# Designing an antibody Fv against a carrier domain

The surface this antibody covers is a patchwork of loops and helices, where exposed methionine, proline and aromatic side chains lie among polar and acidic ones. It belongs to a carrier domain-containing protein from Micromonosporaceae, and the sequence may be just one domain of that protein.

Target: MSIEVSHVLQVVLDAWERTLGIEGIHRDDNFFELGGDSITAIRMVPLISDATGADLGPMAVFDYPTPQGMAEGVVSLLESE

Starting Fv: VH: QVQLQQSGPELVRPGASVKMSCKASGYTFTSFTMHWVKQRPGQALEWIGMIQPNIGKETLNQKFRGKATLNVDKSSNTAYMQLSSLTSEDSAVYYCARISQYTAYWGQGTTLTVSS VL: DIQMTQSPASLSASVGETVTITCRASENIDKYLTWYQQKQGKSPQLLVYNAKKLAEGVPSRFSGSGSGTQFSLKINSLQPEDFGGYFCQHNYSPPLTFGGGTKLEVK

The two are predicted to dock like this:
Amino acid sequence: MSIEVSHVLQVVLDAWERTLGIEGIHRDDNFFELGGDSITAIRMVPLISDATGADLGPMAVFDYPTPQGMAEGVVSLLESE
Amino acid sequence: QVQLQQSGPELVRPGASVKMSCKASGYTFTSFTMHWVKQRPGQALEWIGMIQPNIGKETLNQKFRGKATLNVDKSSNTAYMQLSSLTSEDSAVYYCARISQYTAYWGQGTTLTVSS
Amino acid sequence: DIQMTQSPASLSASVGETVTITCRASENIDKYLTWYQQKQGKSPQLLVYNAKKLAEGVPSRFSGSGSGTQFSLKINSLQPEDFGGYFCQHNYSPPLTFGGGTKLEVK
């Protein structure tokens, strides 16, 4: 079963928007430039993990600081596990 | 395939500065954080810091503040590290790496020798 | 900062033996512990992520265990290619830190 990056990207964008309280986040925006911090990052990760089943850790936004990068990271993790 | 190709070995005198490079390929450079790591001969790895390439934001280990400066050139998919005020303690192999929770891609290392 | 304490610093063993290397974290890092192998003159290679998950292509004689602050890497039935350096690293929060390393040498 193939996992679509575009579907995961939408999940990631929704989680970021809810966490940061902003709309219209672009796939290449940076979490910290949008006003994110370590606390919001930790809160955001479970939203993505719950929606995708990916087992993301607390470094996720540091590993993948854009929604596109995070979506790719989630897909790669799901495909490897 | 993800590849990180580092610049060649450097031989420099104390007090000088050096800039080494790490060219990335096989992935979207701006989507993933790049790390820099030091390893002196026969010693453990030390984390120098990381840089988020899409905005150039560096985060340094406190030990390396004032010693290391991290930059990127997005147009060439290349990360850079500059080391200043070199001493013999800076002689080491320096790695760039793309590290995440479940993957790690390492460059081949750049050997720096600081000799009087 | 989270400190990683790795032991032993060096270990001599023969082909066919089973060895265990340990890492202790100064703070709870949950399962976010990585093990690397490093051959002399080479960059580190990923062995284990999330404390217990084997990286692609890693033989099943390697196994990781632990959570929280205590972690182990076990190598069953050592092969000649297993001798070299081993390091742990946490992936919990910046700064990333590494264990002091273990040099596994042939007896």
């Amino acid at each position: 079963m193939s996992i679509e990056v575009s579907h995961v990207l939408q999940v990631v964008l929704d989680a970021w928007e809810r966490t940061l309280g902003i709309e219209g986040i672009h796939r290449d925006d940076n979490f910290f430039e949008l006003g994110g911090d370590s606390i919001t990052a930790i809160r955001m990760v479970p939203l993505i993990s719950d929606a995708t089943g990916a087992d993301l850790g607390p470094m996720a936004v540091f590993d993948y600081p854009t929604p596109q990068g995070m979506a790719e990271g989630v897909v790669s993790l799901l495909e490897s596990e | 395939q993800v590849q990180l190709q580092q610049s060649g070995p450097e031989l420099v005198r104390p007090g000088a500065s050096v800039k080494m490079s790490c060219k990335a390929s096989g992935y979207t450079f701006t989507s993933f954080t790049m790390h820099w790591v030091k390893q002196r001969p026969g010693q453990a790895l030390e984390w120098i810091g990381m840089i988020q390439p899409n905005i150039g934001k560096e985060t340094l280990n406190q030990k390396f503040r004032g010693k290391a400066t991290l930059n990127v050139d997005k147009s060439s998919n290349t990360a850079y590290m500059q080391l200043s005020s070199l001493t013999s303690e800076d002689s080491a192999v320096y790695y760039c790496a793309r590290i995440s929770q479940y993957t790690a891609y390492w460059g081949q290392g750049t050997t720096l020798t600081v000799s009087s | 900062d989270i400190q990683m304490t790795q032991s032993p610093a060096s270990l001599s063993a023969s082909v066919g033996e089973t060895v265990t290397i340990t890492c202790r974290a100064s703070e709870n890092i949950d399962k976010y512990l990585t093990w690397y192998q490093q051959k002399q003159g080479k960059s580190p290679q990923l062995l284990v992520y999330n404390a217990k998950k084997l990286a692609e292509g890693v033989p099943s004689r390697f196994s990781g265990s632990g959570s929280g602050t205590q972690f182990s890497l076990k190598i069953n039935s050592l092969q000649p290619e297993d001798f070299g350096g081993y390091f742990c690293q946490h992936n919990y929060s910046p700064p990333l830190t590494f264990g002091g390393g273990t040099k596994l040498e042939v007896k």

All structures and outcomes here are computed predictions, so real binding may differ. Numbering is sequential along each chain. Binder residues carry a VH or VL label, and unlabelled numbered residues are the target's. Each design is made from the best so far, called the parent.

1. VH p.Thr33Ser / VL p.Ser93Thr alters a CDR-H1 threonine that hydrogen-bonds to the backbone of Phe62 and Asp63, and a CDR-L3 serine grazing Met59. The predicted complex is weaker. The new residues keep the same contacts, leaving the decline unexplained.

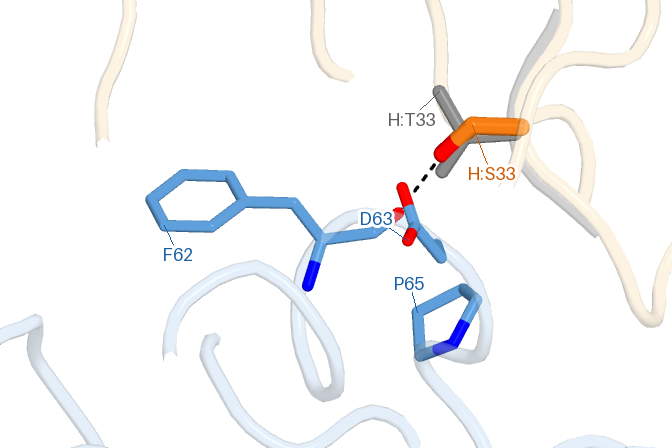
VH p.Thr33Ser beside Phe62, Asp63 and Pro65, with the old side chain gray, the new one orange and target residues blue. The close-ups each come from a single predicted structure, whose polar contacts are dashed; the text follows the consensus of the predictions, so the two can differ.

2. In CDR-H2, VH p.Asn54Ser / VH p.Lys57His replaces an asparagine bonded to Asn30 and the Asp28 backbone, and a lysine brushing target Phe32. Predicted binding declines. Serine keeps only the Asn30 hydrogen bond and histidine finds no stable contact, so lost reach may be the cost.

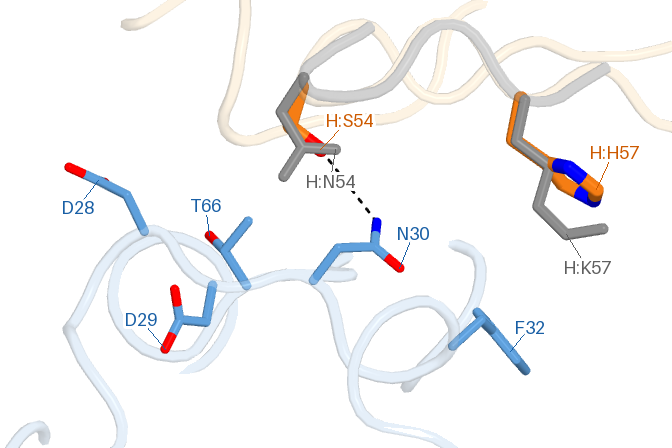
VH p.Asn54Ser / VH p.Lys57His near target Asp28, Asn30 and Phe32.

3. VH p.Tyr102Trp / VL p.Tyr32Leu changes a CDR-H3 tyrosine that bonds to Tyr64 and Gly73 while resting on Ser76 and Leu77, and a CDR-L1 tyrosine covering Gly57 and Pro58. The modelled hold loosens. Leucine preserves its contacts, while tryptophan reaches Leu56 but gives up Ser76 and the Tyr64 bond. Contacts shift elsewhere too, suggesting that the binder sits differently.

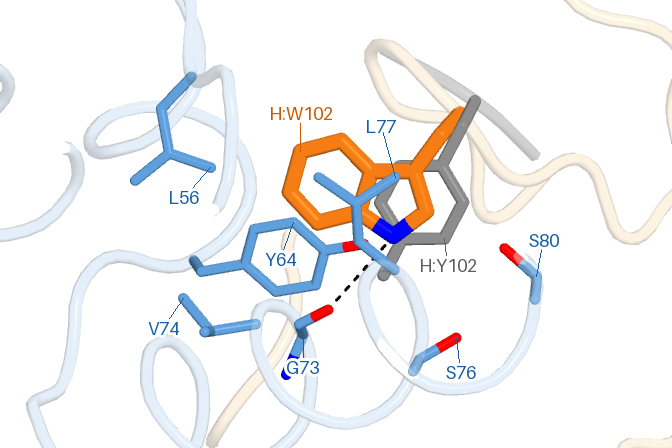
VH p.Tyr102Trp among target Leu56, Tyr64, Gly73 and Leu77.

4. VH p.Ser100Trp enlarges a CDR-H3 serine that lies against Asp63 and hydrogen-bonds to Tyr64. The predicted verdict is an impaired binder. Tryptophan adds packing on Leu56 and Ala60, but neighbouring VH Gln101 and VH Tyr102 lose bonds to Asp63 and Gly73, respectively. The ring probably crowds the loop.

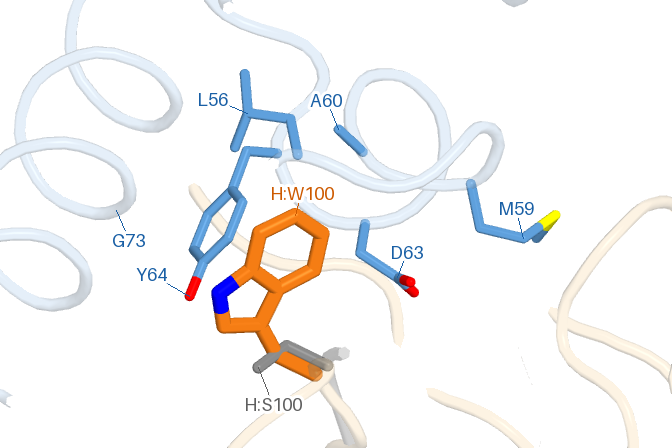
VH p.Ser100Trp with target Leu56, Ala60, Asp63 and Tyr64.

5. VL p.Lys53Asn / VL p.Asn91Arg swaps a CDR-L2 lysine skimming Glu81 and a CDR-L3 asparagine resting on Met59. The binder is expected to hold about as tightly, and the parent stays. Arginine adds a salt bridge to Asp63, while the new asparagine makes no lasting contact. Losses elsewhere, at Asp28 and Phe62, may cancel the gain.

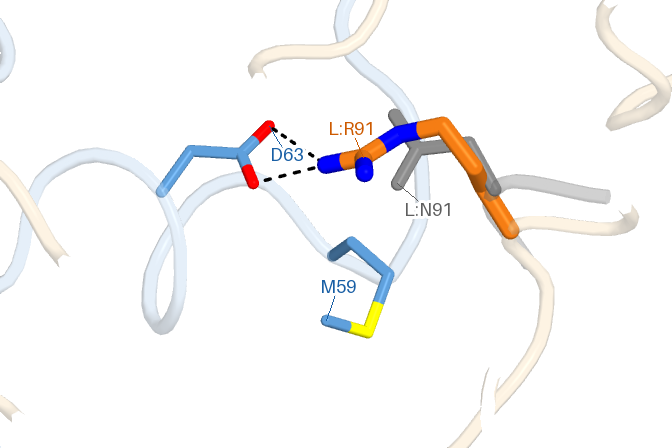
VL p.Asn91Arg beside target Met59 and Asp63.

6. VL p.Tyr49Pro / VL p.Ser93Tyr replaces a framework tyrosine grazing Ser80 and Glu81, and the serine at the edge of Met59. The computed complex is weaker. Proline loses touch with the target, and the new tyrosine still only brushes Met59. Hydrogen bonds to Asp28 and Gly73 disappear, perhaps because proline disturbs the framework supporting the loops.

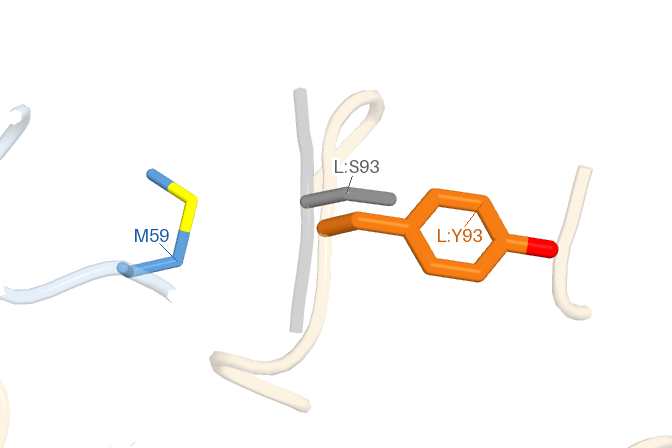
VL p.Ser93Tyr next to target Met59.

7. VH p.Tyr102Ile / VL p.Tyr92Glu exchanges the tyrosine bonded to Tyr64 and Gly73, and a CDR-L3 tyrosine lying on Pro58. Predicted binding improves, and this design becomes the parent. Isoleucine drops the hydrogen bonds but stays against Ser76 and Leu77, and glutamate still meets Pro58. A compact hydrophobic side chain may suit that helix, although either change could be responsible.

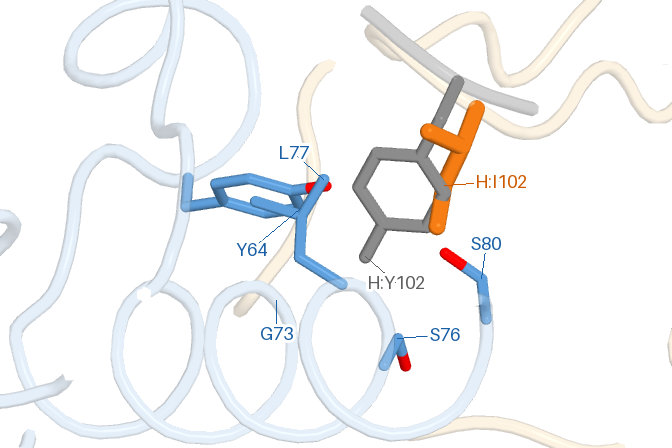
VH p.Tyr102Ile with target Tyr64, Gly73, Ser76 and Leu77.

8. VH p.Ile55Leu / VL p.Pro94Lys alters a CDR-H2 isoleucine against Asn30 and Glu33, and a CDR-L3 proline against Met59 and Phe62. The modelled hold loosens sharply. Both positions keep their partners, so contacts offer little explanation. Flexible, charged lysine may be a poor substitute for proline on a hydrophobic patch.

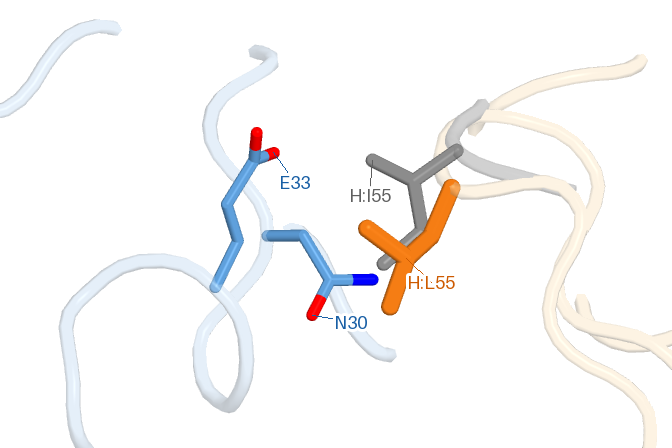
VH p.Ile55Leu beside target Asn30 and Glu33.

9. VH p.Asn54Arg / VL p.Asn91Pro replaces the asparagine bonded to Asp28 and Asn30, and another that now only skims Pro58 and Met59. The predicted verdict is a severely impaired binder. No reliable binding arrangement emerges, so blaming arginine's bulk or proline's rigidity would be guesswork.

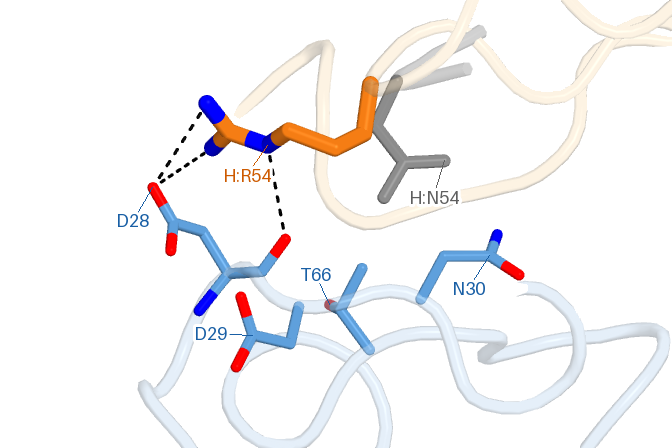
VH p.Asn54Arg near target Asp28, Asn30 and Thr66.

10. VH p.Ser31Tyr changes a CDR-H1 serine in faint contact with Asp63 through Thr66, Gln68 and Gly69. The binder is expected to hold more tightly, and the change is carried forward. Tyrosine hydrogen-bonds to Asp28 and lies on Gln68 and Gly69, while VH Phe32 also gains Gly69. The longer side chain apparently spans a gap that serine leaves open.

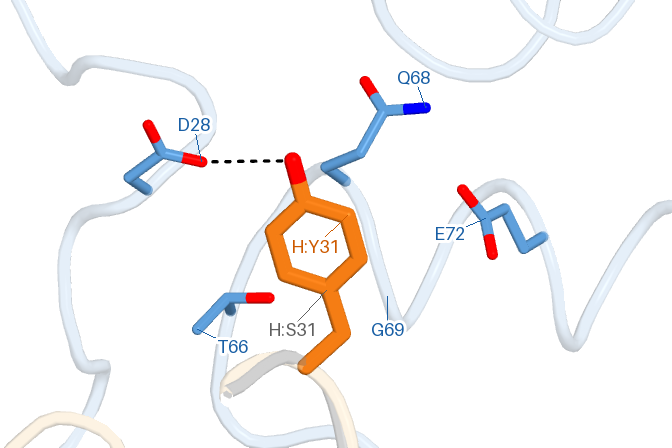
VH p.Ser31Tyr with target Asp28, Gln68 and Gly69.

11. VH p.Tyr31Asn / VH p.Ser100Thr replaces that Asp28-bonded tyrosine and the serine against Asp63 and Tyr64. The predicted complex is tighter, making this the new parent. Asparagine bonds to Thr66 instead and retains Gln68 and Gly69, while VH Asn54 also trades Asp28 for Thr66. Threonine keeps serine's packing without its Tyr64 bond. A closer fit around Thr66 may help, but the changes cannot be credited separately.

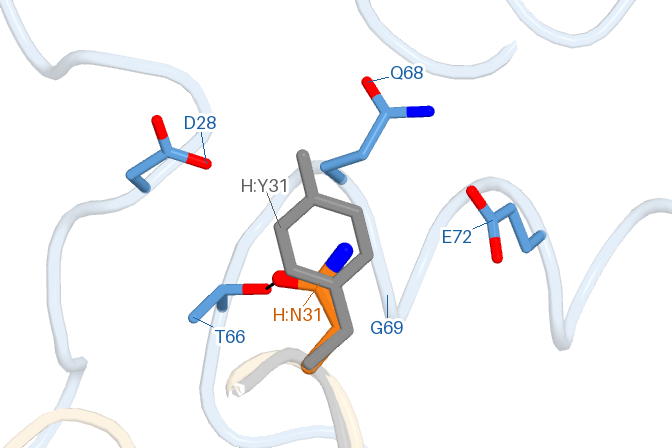
VH p.Tyr31Asn with target Asp28, Thr66, Gln68 and Gly69.

12. VH p.Gln52Leu / VH p.Ile102Leu alters a CDR-H2 glutamine that bonds to Asn30 and touches target Phe32 and Pro65, plus the isoleucine on Ser76 and Leu77. Predicted binding declines steeply. Both leucines preserve the packing, but glutamine's Asn30 bond goes, as does the backbone bond between VH Thr33 and Asp63. Those polar links may help seat the binder.

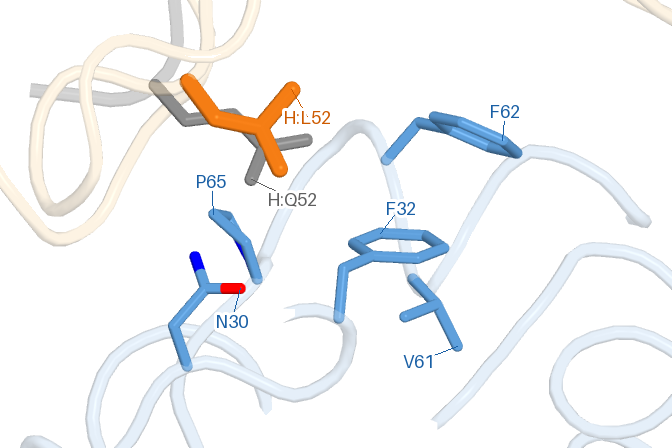
VH p.Gln52Leu among target Asn30, Phe32 and Pro65.

13. VH p.Asn31Val / VL p.Tyr49Ile swaps the asparagine bonded to Thr66 and the framework tyrosine, which in this parent bonds to Ser80. The modelled hold loosens greatly. Valine touches only Gly69, isoleucine has no stable partner, and VH Thr33 loses its Asp63 bond. Neither new side chain can hydrogen-bond, which likely outweighs a new link from VL Lys53 to Ser80.

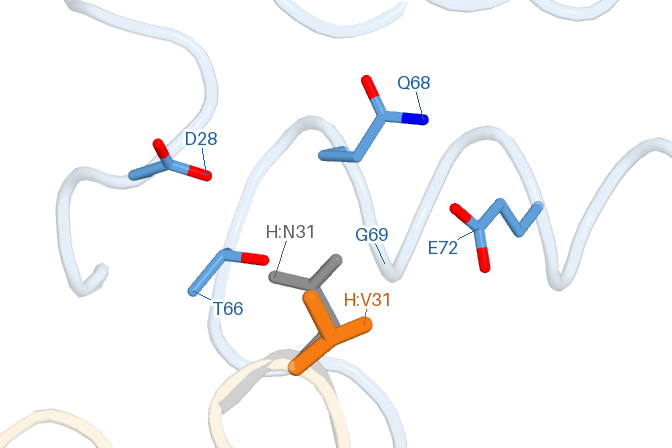
VH p.Asn31Val near target Thr66, Gln68 and Gly69.

14. VH p.Gln52Leu / VL p.Tyr49Asp changes the glutamine bonded to Asn30 and the tyrosine bonded to Ser80. The predicted verdict is an impaired binder. Both bonds vanish, though leucine still meets target Phe32 and Pro65. VH Thr33 loses its Asp63 bond as in design 12, hinting that the glutamine matters, though it is never changed alone.

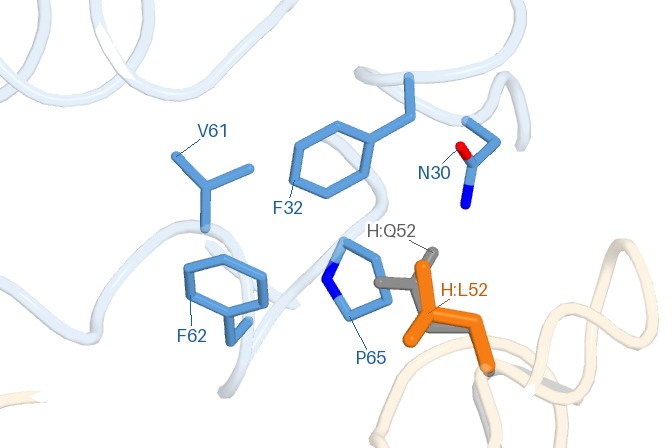
VH p.Gln52Leu beside target Asn30, Phe32, Phe62 and Pro65.

15. VH p.Thr30Leu / VH p.Asn31Gln replaces a CDR-H1 threonine grazing Pro65 and Thr66, and the asparagine bonded to Thr66. The binder is expected to hold far less tightly. Leucine merely brushes Thr66, and glutamine keeps Gln68 and Gly69 but misses the hydrogen bond. Its extra carbon may carry the amide out of position.

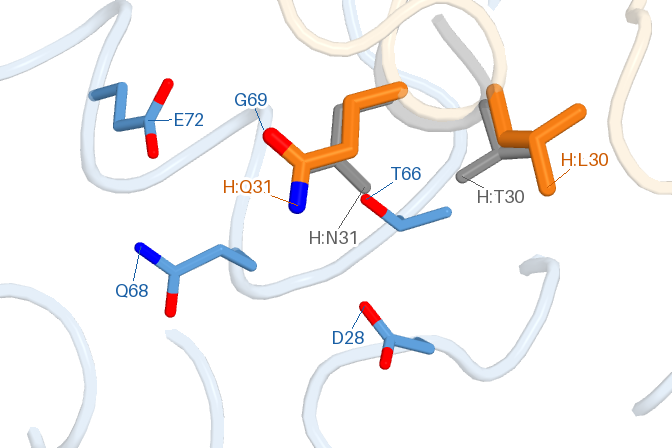
VH p.Thr30Leu / VH p.Asn31Gln with target Thr66, Gln68 and Gly69.

16. VH p.Asn54Arg / VH p.Ile102Met exchanges the asparagine against Asn30 and Thr66, and the isoleucine on Ser76 and Leu77. The computed complex is much weaker. Methionine keeps the same partners, while arginine gains a salt bridge to Glu33 but loses the Asn30 hydrogen bond. VH Asn31 leaves Gln68 and Gly69, suggesting that the binder shifts to accommodate the longer side chains.

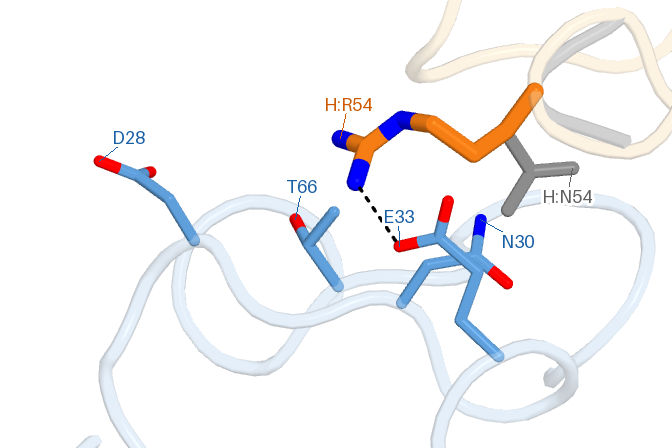
VH p.Asn54Arg near target Asn30, Glu33 and Thr66, with the old binder laid onto the new pose.

17. VL p.Ser93Met / VL p.Pro94Asp alters the serine skimming Met59 and the proline against Met59 and Phe62. Predicted binding declines. Both new residues only graze Met59, and VL Leu96 loses its packing there. An acidic side chain probably sits poorly on this nonpolar patch.

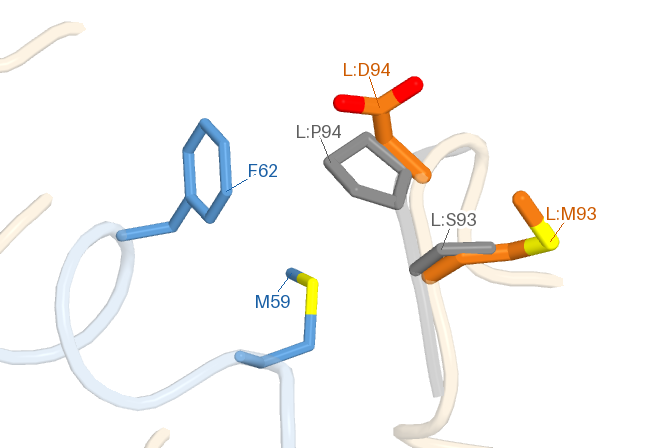
VL p.Ser93Met / VL p.Pro94Asp beside target Met59 and Phe62.

18. VH p.Thr33Leu / VH p.Gln101Val replaces the threonine bonded to Phe62 and Asp63, and a CDR-H3 glutamine bonded to Asp55, Gly57 and Asp63. The modelled hold loosens drastically. The binder cannot be placed with confidence, plausibly because nonpolar side chains cannot renew the hydrogen bonds to the target's backbone.

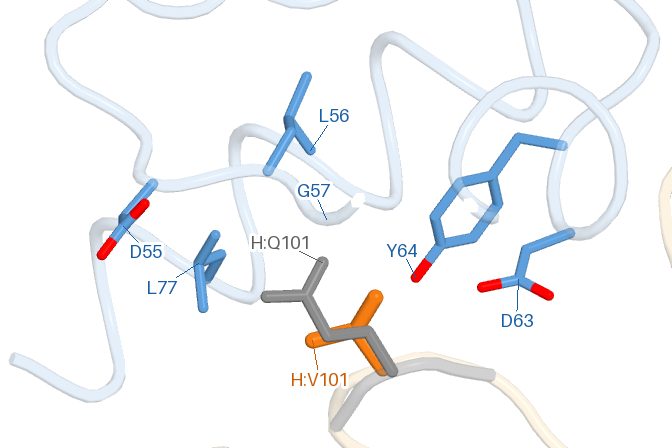
VH p.Gln101Val among target Asp55, Gly57 and Asp63.

Design 11 is the best overall, carrying VH p.Ser31Asn / VH p.Ser100Thr / VH p.Tyr102Ile / VL p.Tyr92Glu. It is predicted to bind far better than the starting Fv, with a confidently modelled interface.

Final Fv: VH: QVQLQQSGPELVRPGASVKMSCKASGYTFTNFTMHWVKQRPGQALEWIGMIQPNIGKETLNQKFRGKATLNVDKSSNTAYMQLSSLTSEDSAVYYCARITQITAYWGQGTTLTVSS VL: DIQMTQSPASLSASVGETVTITCRASENIDKYLTWYQQKQGKSPQLLVYNAKKLAEGVPSRFSGSGSGTQFSLKINSLQPEDFGGYFCQHNESPPLTFGGGTKLEVK

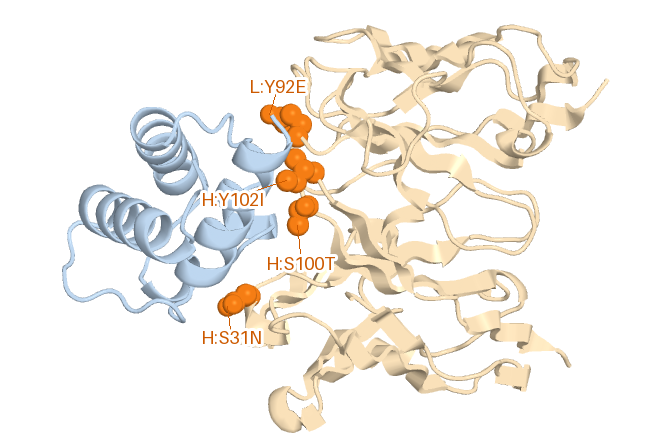
The final complex, with the target pale blue, the binder pale orange and side chains that differ from the start as orange spheres.

The predictions favor closely fitted polar side chains along the target's loops: VH Asn31 at Thr66, VH Gln52 and VH Asn54 at Asn30, and VH Thr33 and VH Gln101 on exposed backbone. Around them they favor compact packing, with VH Thr100 against Asp63 and Tyr64, VH Ile102 on Ser76 and Leu77, and VL Pro94 on Met59 and Phe62.

They disfavor tryptophan at VH position 100 and, less certainly because the changes come in pairs, arginine at VH position 54, charge at VL position 94, and nonpolar replacements for those polar anchors. On this surface, an added salt bridge or broader packing is not enough to ensure better predicted binding, especially when existing contacts are lost in exchange.